A tyrosine on a helix of bacterial adenine phosphoribosyltransferase marks one edge of the site addressed here by a nanobody. Beside it lie a leucine, a serine- and glycine-rich loop and a lysine-bearing loop. All structures and effects on binding below come from computation, not from laboratory measurement.

The target: MNLKDYIREVPDYPKKDVSFKDITPLISNINAFKFCLDRMSYLINSIEKKVEYFASIDARGFIFGSALSDRLNIPNILIRKKGKLPPPVLSQNYNLEYGTSEIQVSKLTIPKEKNILIIDDLIASGGSAEASSILMESAGNNVLGICVGIKLSYLNPEKVFKKEIYSVCNY

The starting nanobody: DVQLVESGGGVVQPGGSLRLSCVASGYISLFNLLGWYRQAPGKEREKVAHIYSNGETKYADSAKGRFTISRDESKNTVYLQMNSLRPEDTAAYYCRAYNFDTFDDYWGQGTLVTVSS

In silico complex, binder last:
Amino acid sequence: MNLKDYIREVPDYPKKDVSFKDITPLISNINAFKFCLDRMSYLINSIEKKVEYFASIDARGFIFGSALSDRLNIPNILIRKKGKLPPPVLSQNYNLEYGTSEIQVSKLTIPKEKNILIIDDLIASGGSAEASSILMESAGNNVLGICVGIKLSYLNPEKVFKKEIYSVCNY
Amino acid sequence: DVQLVESGGGVVQPGGSLRLSCVASGYISLFNLLGWYRQAPGKEREKVAHIYSNGETKYADSAKGRFTISRDESKNTVYLQMNSLRPEDTAAYYCRAYNFDTFDDYWGQGTLVTVSS
């Protein structure tokens, strides 16, 4: 199975002369989705340190993180955009020079001194992954890296996110 | 907000060269796409060149082989080296910076390039 056949490239979206990688066909095909999850599970199981928690990034990361949590018997933490969680929360900004986004996690459910793997559908510039890592570490946890279905290697996420990136598809 | 300031435009004869510079007030390393665009009188703004974070470049057909886009993160600058200039390259040239995560899309105010004998 070639997972790239289930990822739609949308030209001129959301802006002129850029393109968007749309994962909707991947999620909507049960065989492709299961295959992607199988490959992600393989990558996660290869990590030398035990993954004790997933931390899933809003919103599409929830889809993958929840499915993997059930498959691998690993609890899942939601990392949400500002204003989506009731207080009390921990917060982190990313792209600080731009002031573009704030992410949050519930203070009531975040663990301490745990090995955490961040989960998302896709990694592009690495900004959200870096902010999520800082947020998890600010609560006293150890971030092992990020696991994604899709890595946009041409955007060089490693420049921003310095921990391990585990990916099923690379562009 | 990030501000982009272009410079290096001017008047040059056909066959000449110019090097455009674009200095950002924020860190260009936080943008995964940097580009140069141009708008000739009475025409729509068009892509000239893009450079991605991994160093890959894409050029409009009209620019291939003559123009080179590059970036220098230490100077927070993106460049367009324009060689073998033609009268049809006469335009205002604009710098663009885009982030694929945030969809932030910034444009400079432009620098004029005139190619005439």

Numbering is sequential along each chain, with no antibody scheme. Replacements are always in the binder, and target residues are marked as such. Each candidate is made from the running best and compared with it.

## I28L + F100Y

Binder I28 in CDR1 has no steady contact, while F100 in CDR3 rests against target V18 and L155. Is the I28L + F100Y candidate predicted to bind more or less avidly? About equally. L28 stays uninvolved and Y100 keeps the same partners, so the ring probably matters more than the added hydroxyl.

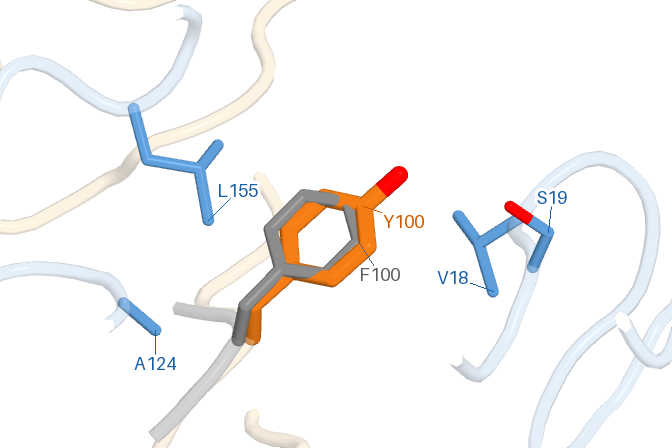
F100Y beside target V18 and L155, with the old side chain gray, the new one orange and target residues blue. Each close-up shows one of several predicted models, with close polar atoms joined by dashes; the text follows the consensus of the predictions, so the two can differ.

## F103M + D104G + D105G

In CDR3, binder F103 lies against target P14, D104 grazes target Y98, and D105 leans on target K15. What does F103M + D104G + D105G do to predicted affinity? It falls sharply, and the binder can no longer be placed reliably. Adjacent glycines may loosen the loop, though no replacement is tested separately.

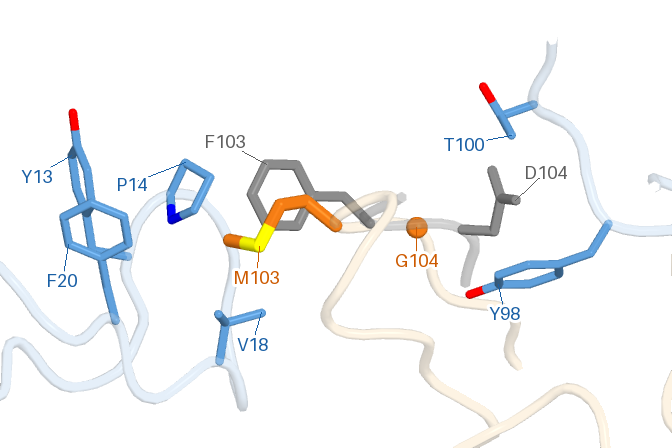
F103M and D104G with target P14, F20 and Y98.

## N32D + N54S + D101E

Binder N32 in CDR1 touches target L155, N54 in CDR2 pairs backbone to backbone with target Y154, and D101 in CDR3 hydrogen-bonds to target S125. Does N32D + N54S + D101E improve or worsen predicted binding? It improves it, and this candidate becomes the running best.

D32 also touches target S125, and S54 adds a hydrogen bond to the target Y154 backbone. E101 bonds to target S125 and S128 and to the backbone of target G126, G127 and S128. Such loops often cradle anions with their backbone NH groups, which plausibly suits glutamate's longer reach, but the credit belongs to the set.

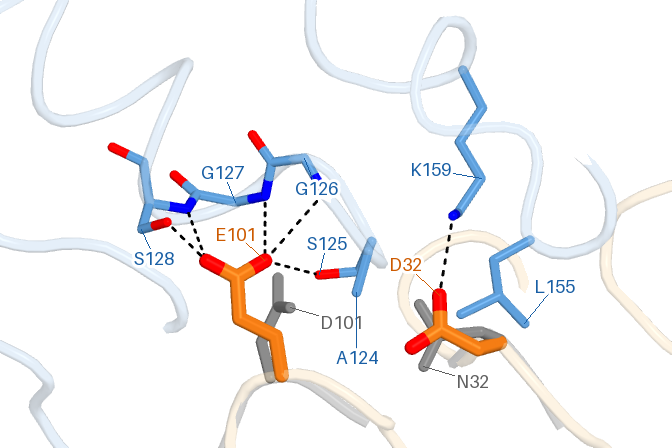
D101E and N32D with target S125 through S128 and L155.

## S53G

Binder S53 in CDR2 sits against target L155. Would you expect S53G to bind more or less avidly? More avidly, by prediction, so it is carried forward. G53 only skims target Y154, L155 and N156, and binder V2, Y27 and F31 lose their contacts with target Y98. These changes do not explain the gain; perhaps glycine lets the turn settle more comfortably against the helix.

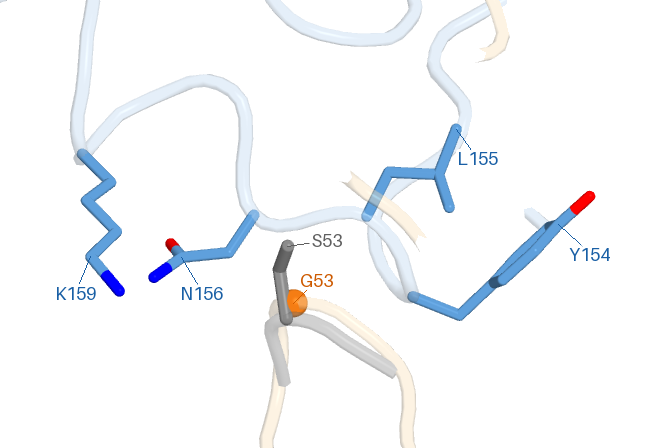
S53G beside target Y154, L155 and N156.

## L30V + T102I + F103L

Binder L30 in CDR1 now touches target L96, T102 in CDR3 brushes target S101, and F103 meets target P14. How does predicted affinity respond to L30V + T102I + F103L? It decreases. V30 shifts to target Y98, while I102 and L103 keep the old partners. Binder V2, Y27 and F31 gain contacts around target E97 and Y98, so added contacts need not signal a better design. The cause remains unclear.

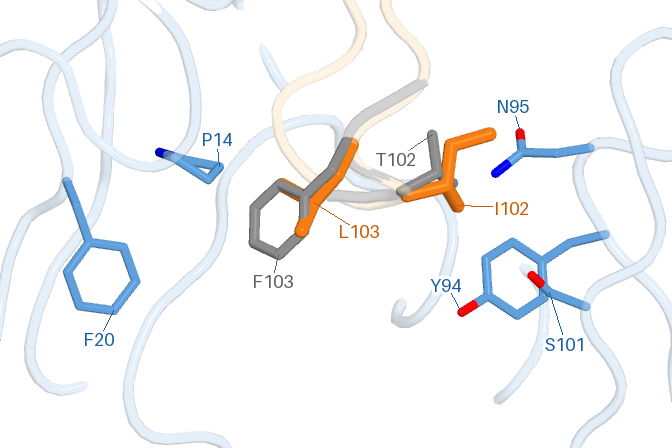
F103L and T102I with target P14, F20 and S101.

## S54N + E101D

Binder S54 bonds to the target Y154 backbone, and E101 to the loop from target S125 to S128. Can you tell whether restoring the starting residues, S54N + E101D, helps or hurts? Predicted binding worsens. N54 keeps the backbone pairing but loses serine's extra bond, and D101 bonds only to the backbone of target S125 and G127. Either loss could be responsible.

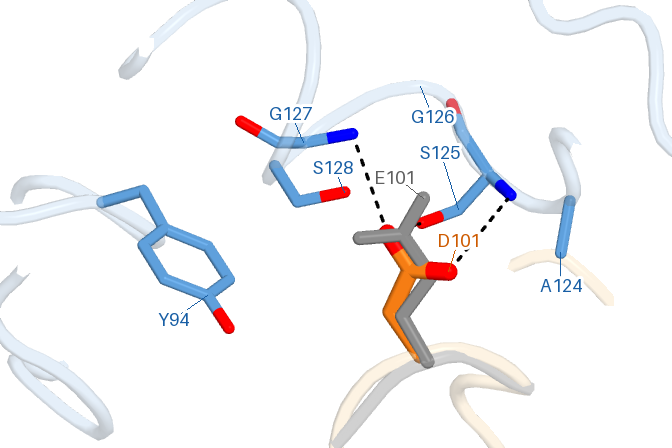
E101D beside target S125, G126, G127 and S128.

## Y27Q + D105I

Binder Y27 in CDR1 currently has no steady partner, and D105 touches target K15. Should Y27Q + D105I bind more or less avidly? Far less, in the prediction, with no dependable arrangement of the complex. Isoleucine removes a negative charge near a lysine, but losing the tyrosine could also unsettle CDR1.

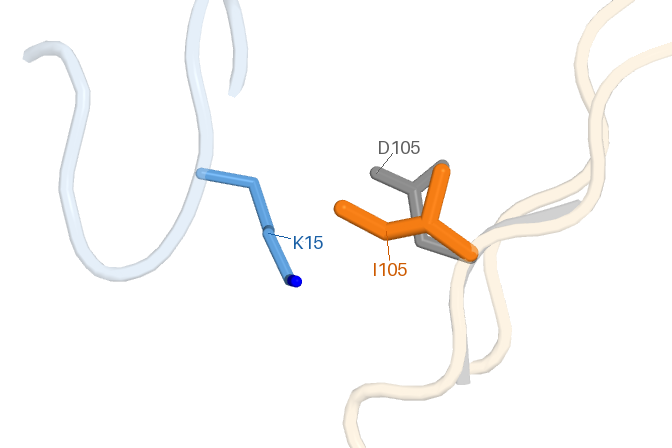
D105I, laid onto the running best's pose, beside target K15.

## S54Y + E56I + Y98F

Binder S54 bonds to target Y154, which E56 in CDR2 just reaches, and binder Y98 in CDR3 lies against target K15 and V18. What is the effect of S54Y + E56I + Y98F? Predicted affinity drops steeply, and the binder's position becomes uncertain. Tyrosine may crowd a turn that fits a small polar residue, although the other replacements could contribute.

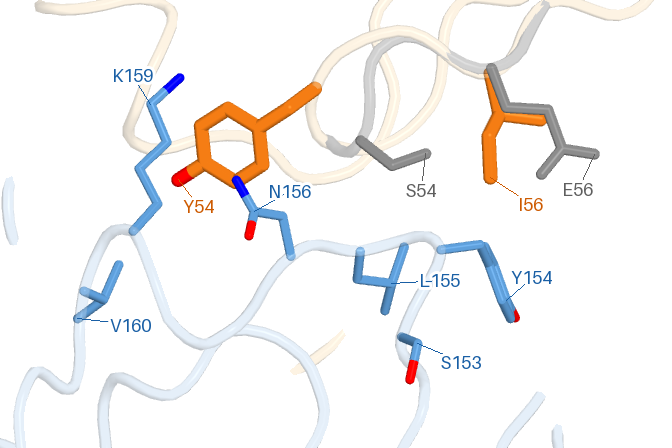
S54Y and E56I, laid onto the running best's pose, near target Y154 and L155.

## E56I + E101D + F103E

Binder E56 grazes target Y154, E101 holds the target's serine-rich loop, and F103 touches target P14. Does E56I + E101D + F103E improve or worsen predicted binding? Neither; it looks neutral. I56 and E103 keep the same neighbors, and D101 bonds to the backbone of target S125, G127 and S128. Aspartate can apparently serve here too, which raises suspicion of S54N in the earlier reversal without settling it.

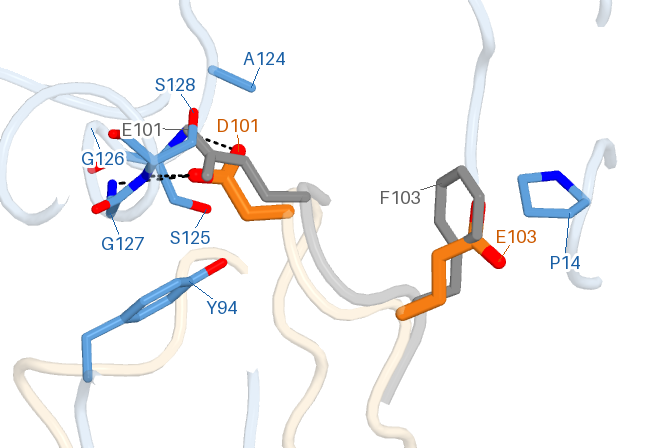
E101D and F103E with target P14 and S125 through S128.

## F103E

The ring of binder F103 lies on target P14. Does F103E alone bind more or less avidly? About equally, the model suggests. Glutamate still touches the proline, while binder D105 loses contact with target K15. Neither an aromatic ring here nor that lysine contact seems essential.

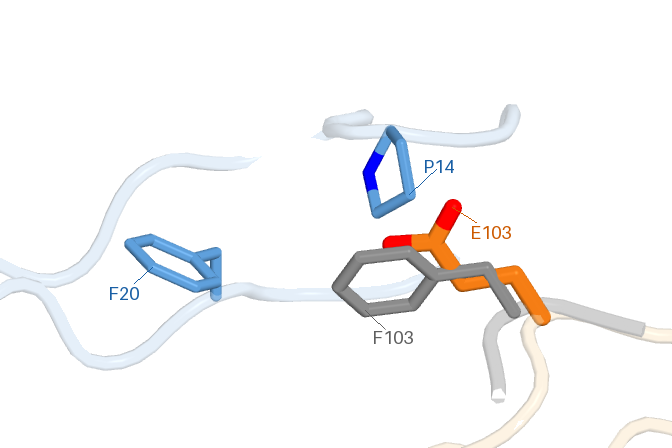
F103E beside target P14 and F20.

## L30V + G53K

Binder L30 touches target L96, and G53 skims target Y154 through N156. What happens to predicted affinity with L30V + G53K? It falls greatly, leaving no trustworthy placement. A long lysine may not fit where even removing serine helped, but L30V also appeared in an earlier weaker candidate.

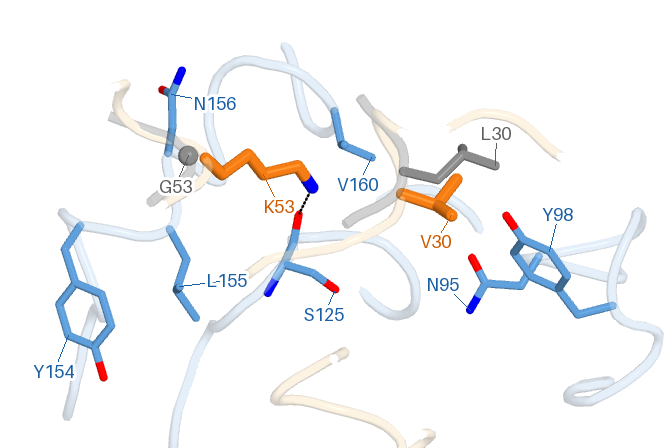
G53K and L30V with target Y98, Y154, L155 and N156.

## L30G + F103E

Binder L30 and F103 rest on target L96 and P14, respectively. Does L30G + F103E help or hurt? Neither, by prediction. G30 only brushes target Y98, E103 stays on the proline, and binder Y27 regains contact with target E97 and Y98. Leucine's bulk appears dispensable, perhaps because CDR1 rearranges to compensate.

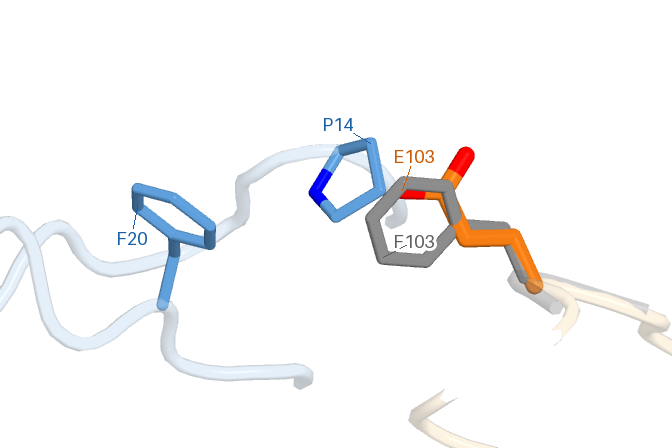
F103E, from this candidate, beside target P14 and F20.

## L30V + R96F

Binder L30 meets target L96, while R96 in CDR3 hydrogen-bonds to the backbone of target K16. Would L30V + R96F bind more or less avidly? Less avidly, in the model. The V30 backbone bonds to target S125, but F96 finds no steady partner and binder Y37 leaves target D17. Phenylalanine cannot replace arginine's hydrogen bond, a plausible cost. Yet every candidate with V30 has fared worse, unlike the one with G30, so valine's branching may also disturb CDR1.

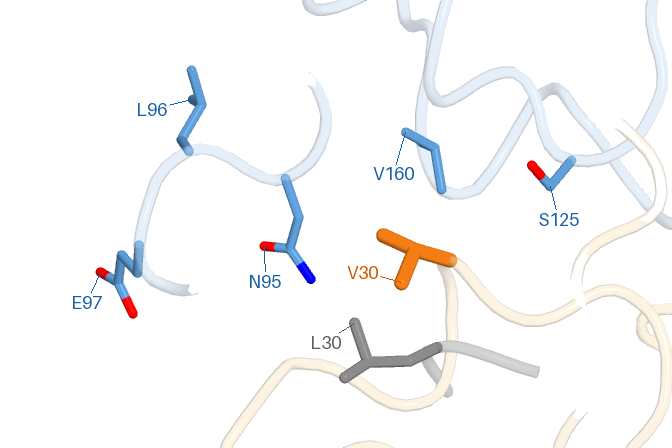
L30V with target L96, E97 and S125.

## G26D + G53D + N99D

Binder G26 in CDR1 has no steady contact, G53 lies by the target Y154 helix, and N99 in CDR3 grazes target S125. How does G26D + G53D + N99D affect predicted affinity? It decreases markedly, and no reliable complex emerges. Crowding at position 53 is a possible cause, as is repulsion between the new aspartates and binder D32 and E101.

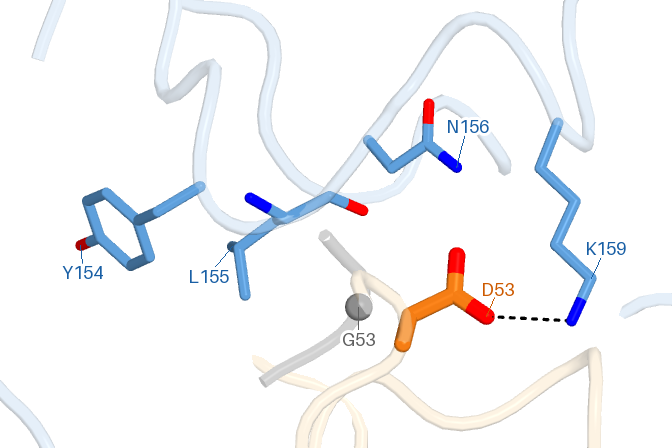
G53D beside target Y154, L155 and N156.

## Y98M

Binder Y98 rests on target K15 and V18. Can you tell whether Y98M improves or worsens predicted binding? It looks neutral. Methionine keeps both partners, suggesting that nonpolar bulk is enough here. Binder R96 gains a salt bridge and Y37 a hydrogen bond, both with target D17, without evident net benefit.

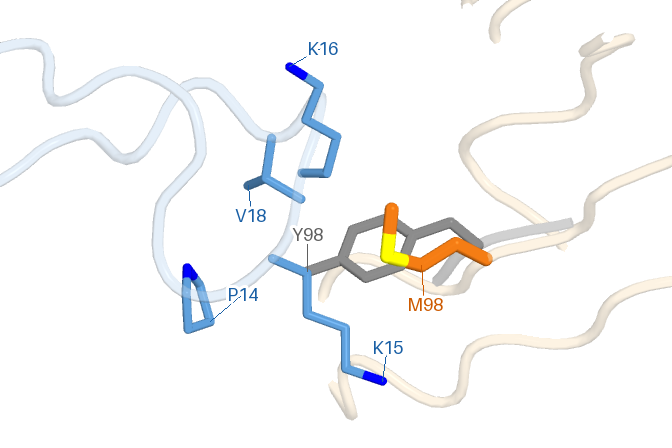
Y98M beside target K15 and V18.

## G26R

Binder G26 makes no lasting contact with the target. Is G26R predicted to bind more or less avidly? About equally. Arginine lies against target E97 and hydrogen-bonds to its backbone. At this edge, competition from water and the cost of ordering a long side chain may cancel the gain.

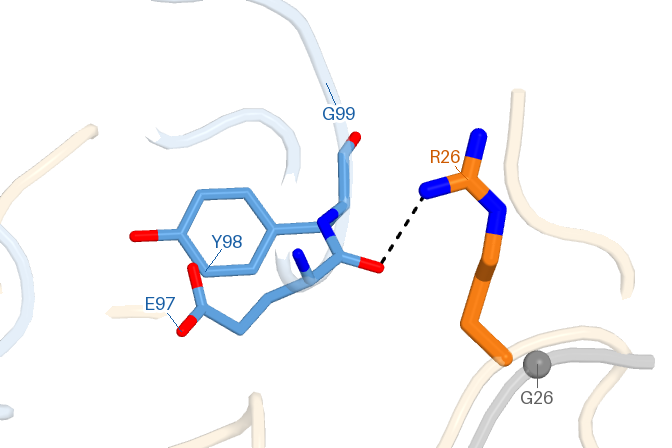
G26R beside target E97 and Y98.

## G53P + F100R + D105Y

Binder G53 skims the target Y154 helix, F100 lies against target V18 and L155, and D105 touches target K15. What does G53P + F100R + D105Y do to predicted affinity? It plunges, and the binder has no well-defined position. Proline restricts the turn, arginine brings charge to a hydrophobic patch, and tyrosine removes an acid; any of these might be responsible.

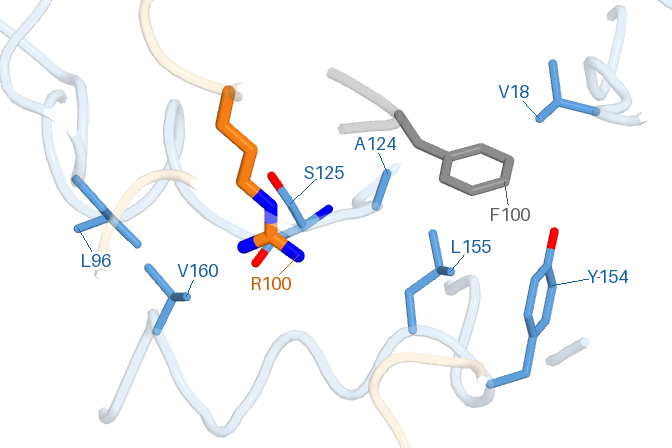
F100R, laid onto the running best's pose, near target V18 and L155.

## F31L + K58E

Neither binder F31 in CDR1 nor K58 in CDR2 has a steady target contact. Does F31L + K58E improve or worsen predicted binding? It improves it, and both replacements are kept. Neither new residue makes a steady contact, though binder L30 now reaches target V160. The contacts offer little explanation; an indirect effect on loop shape or overall charge is possible.

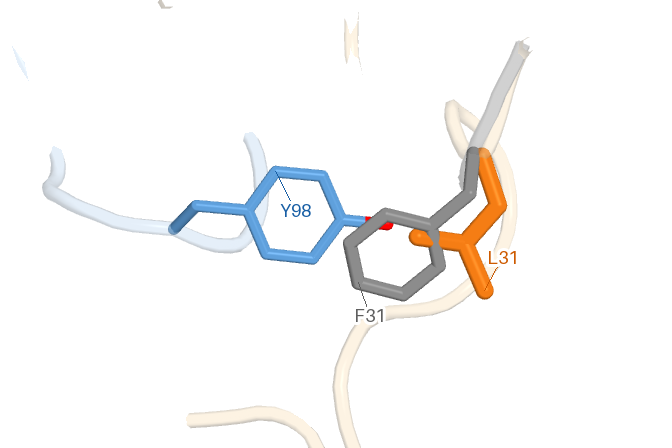
F31L near target Y98.

## What the predictions favor

The overall best carries F31L + N32D + S53G + N54S + K58E + D101E. It is predicted to bind far better than the start, with moderate confidence in the modelled interface.

Its sequence: DVQLVESGGGVVQPGGSLRLSCVASGYISLLDLLGWYRQAPGKEREKVAHIYGSGETEYADSAKGRFTISRDESKNTVYLQMNSLRPEDTAAYYCRAYNFETFDDYWGQGTLVTVSS

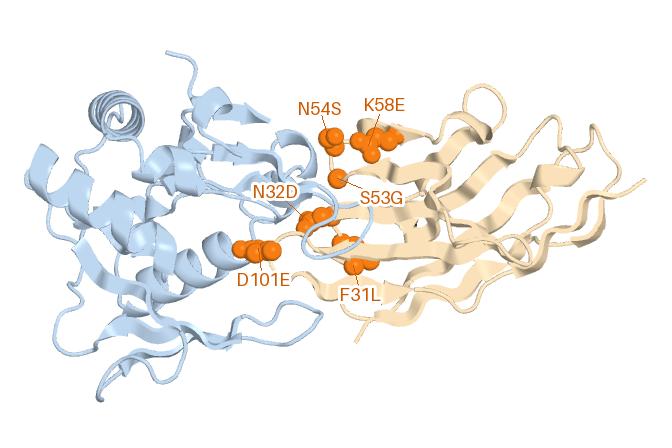
The whole final complex, with the target pale blue, the binder pale orange and side chains that differ from the start as orange spheres.

The predictions favor a compact CDR2 turn against target Y154, with binder Y52 alongside, glycine at 53 and serine at 54 for backbone hydrogen bonding. They favor an acid at binder 101 for the loop from target S125 to S128, with glutamate in the best design and D32 nearby. Target V18 and L155 suit a ring at binder 100, supported by nonpolar bulk at 98, while binder R96 bonds to the target K16 backbone. Binder 103 is tolerant, and extra contacts around target E97 and Y98 bring no consistent predicted gain.

The predictions argue against larger residues or proline at binder 53, bulk at 54, valine at 30, arginine at 100, and giving up R96 or D105. These warnings rest largely on combined replacements, so each is tentative.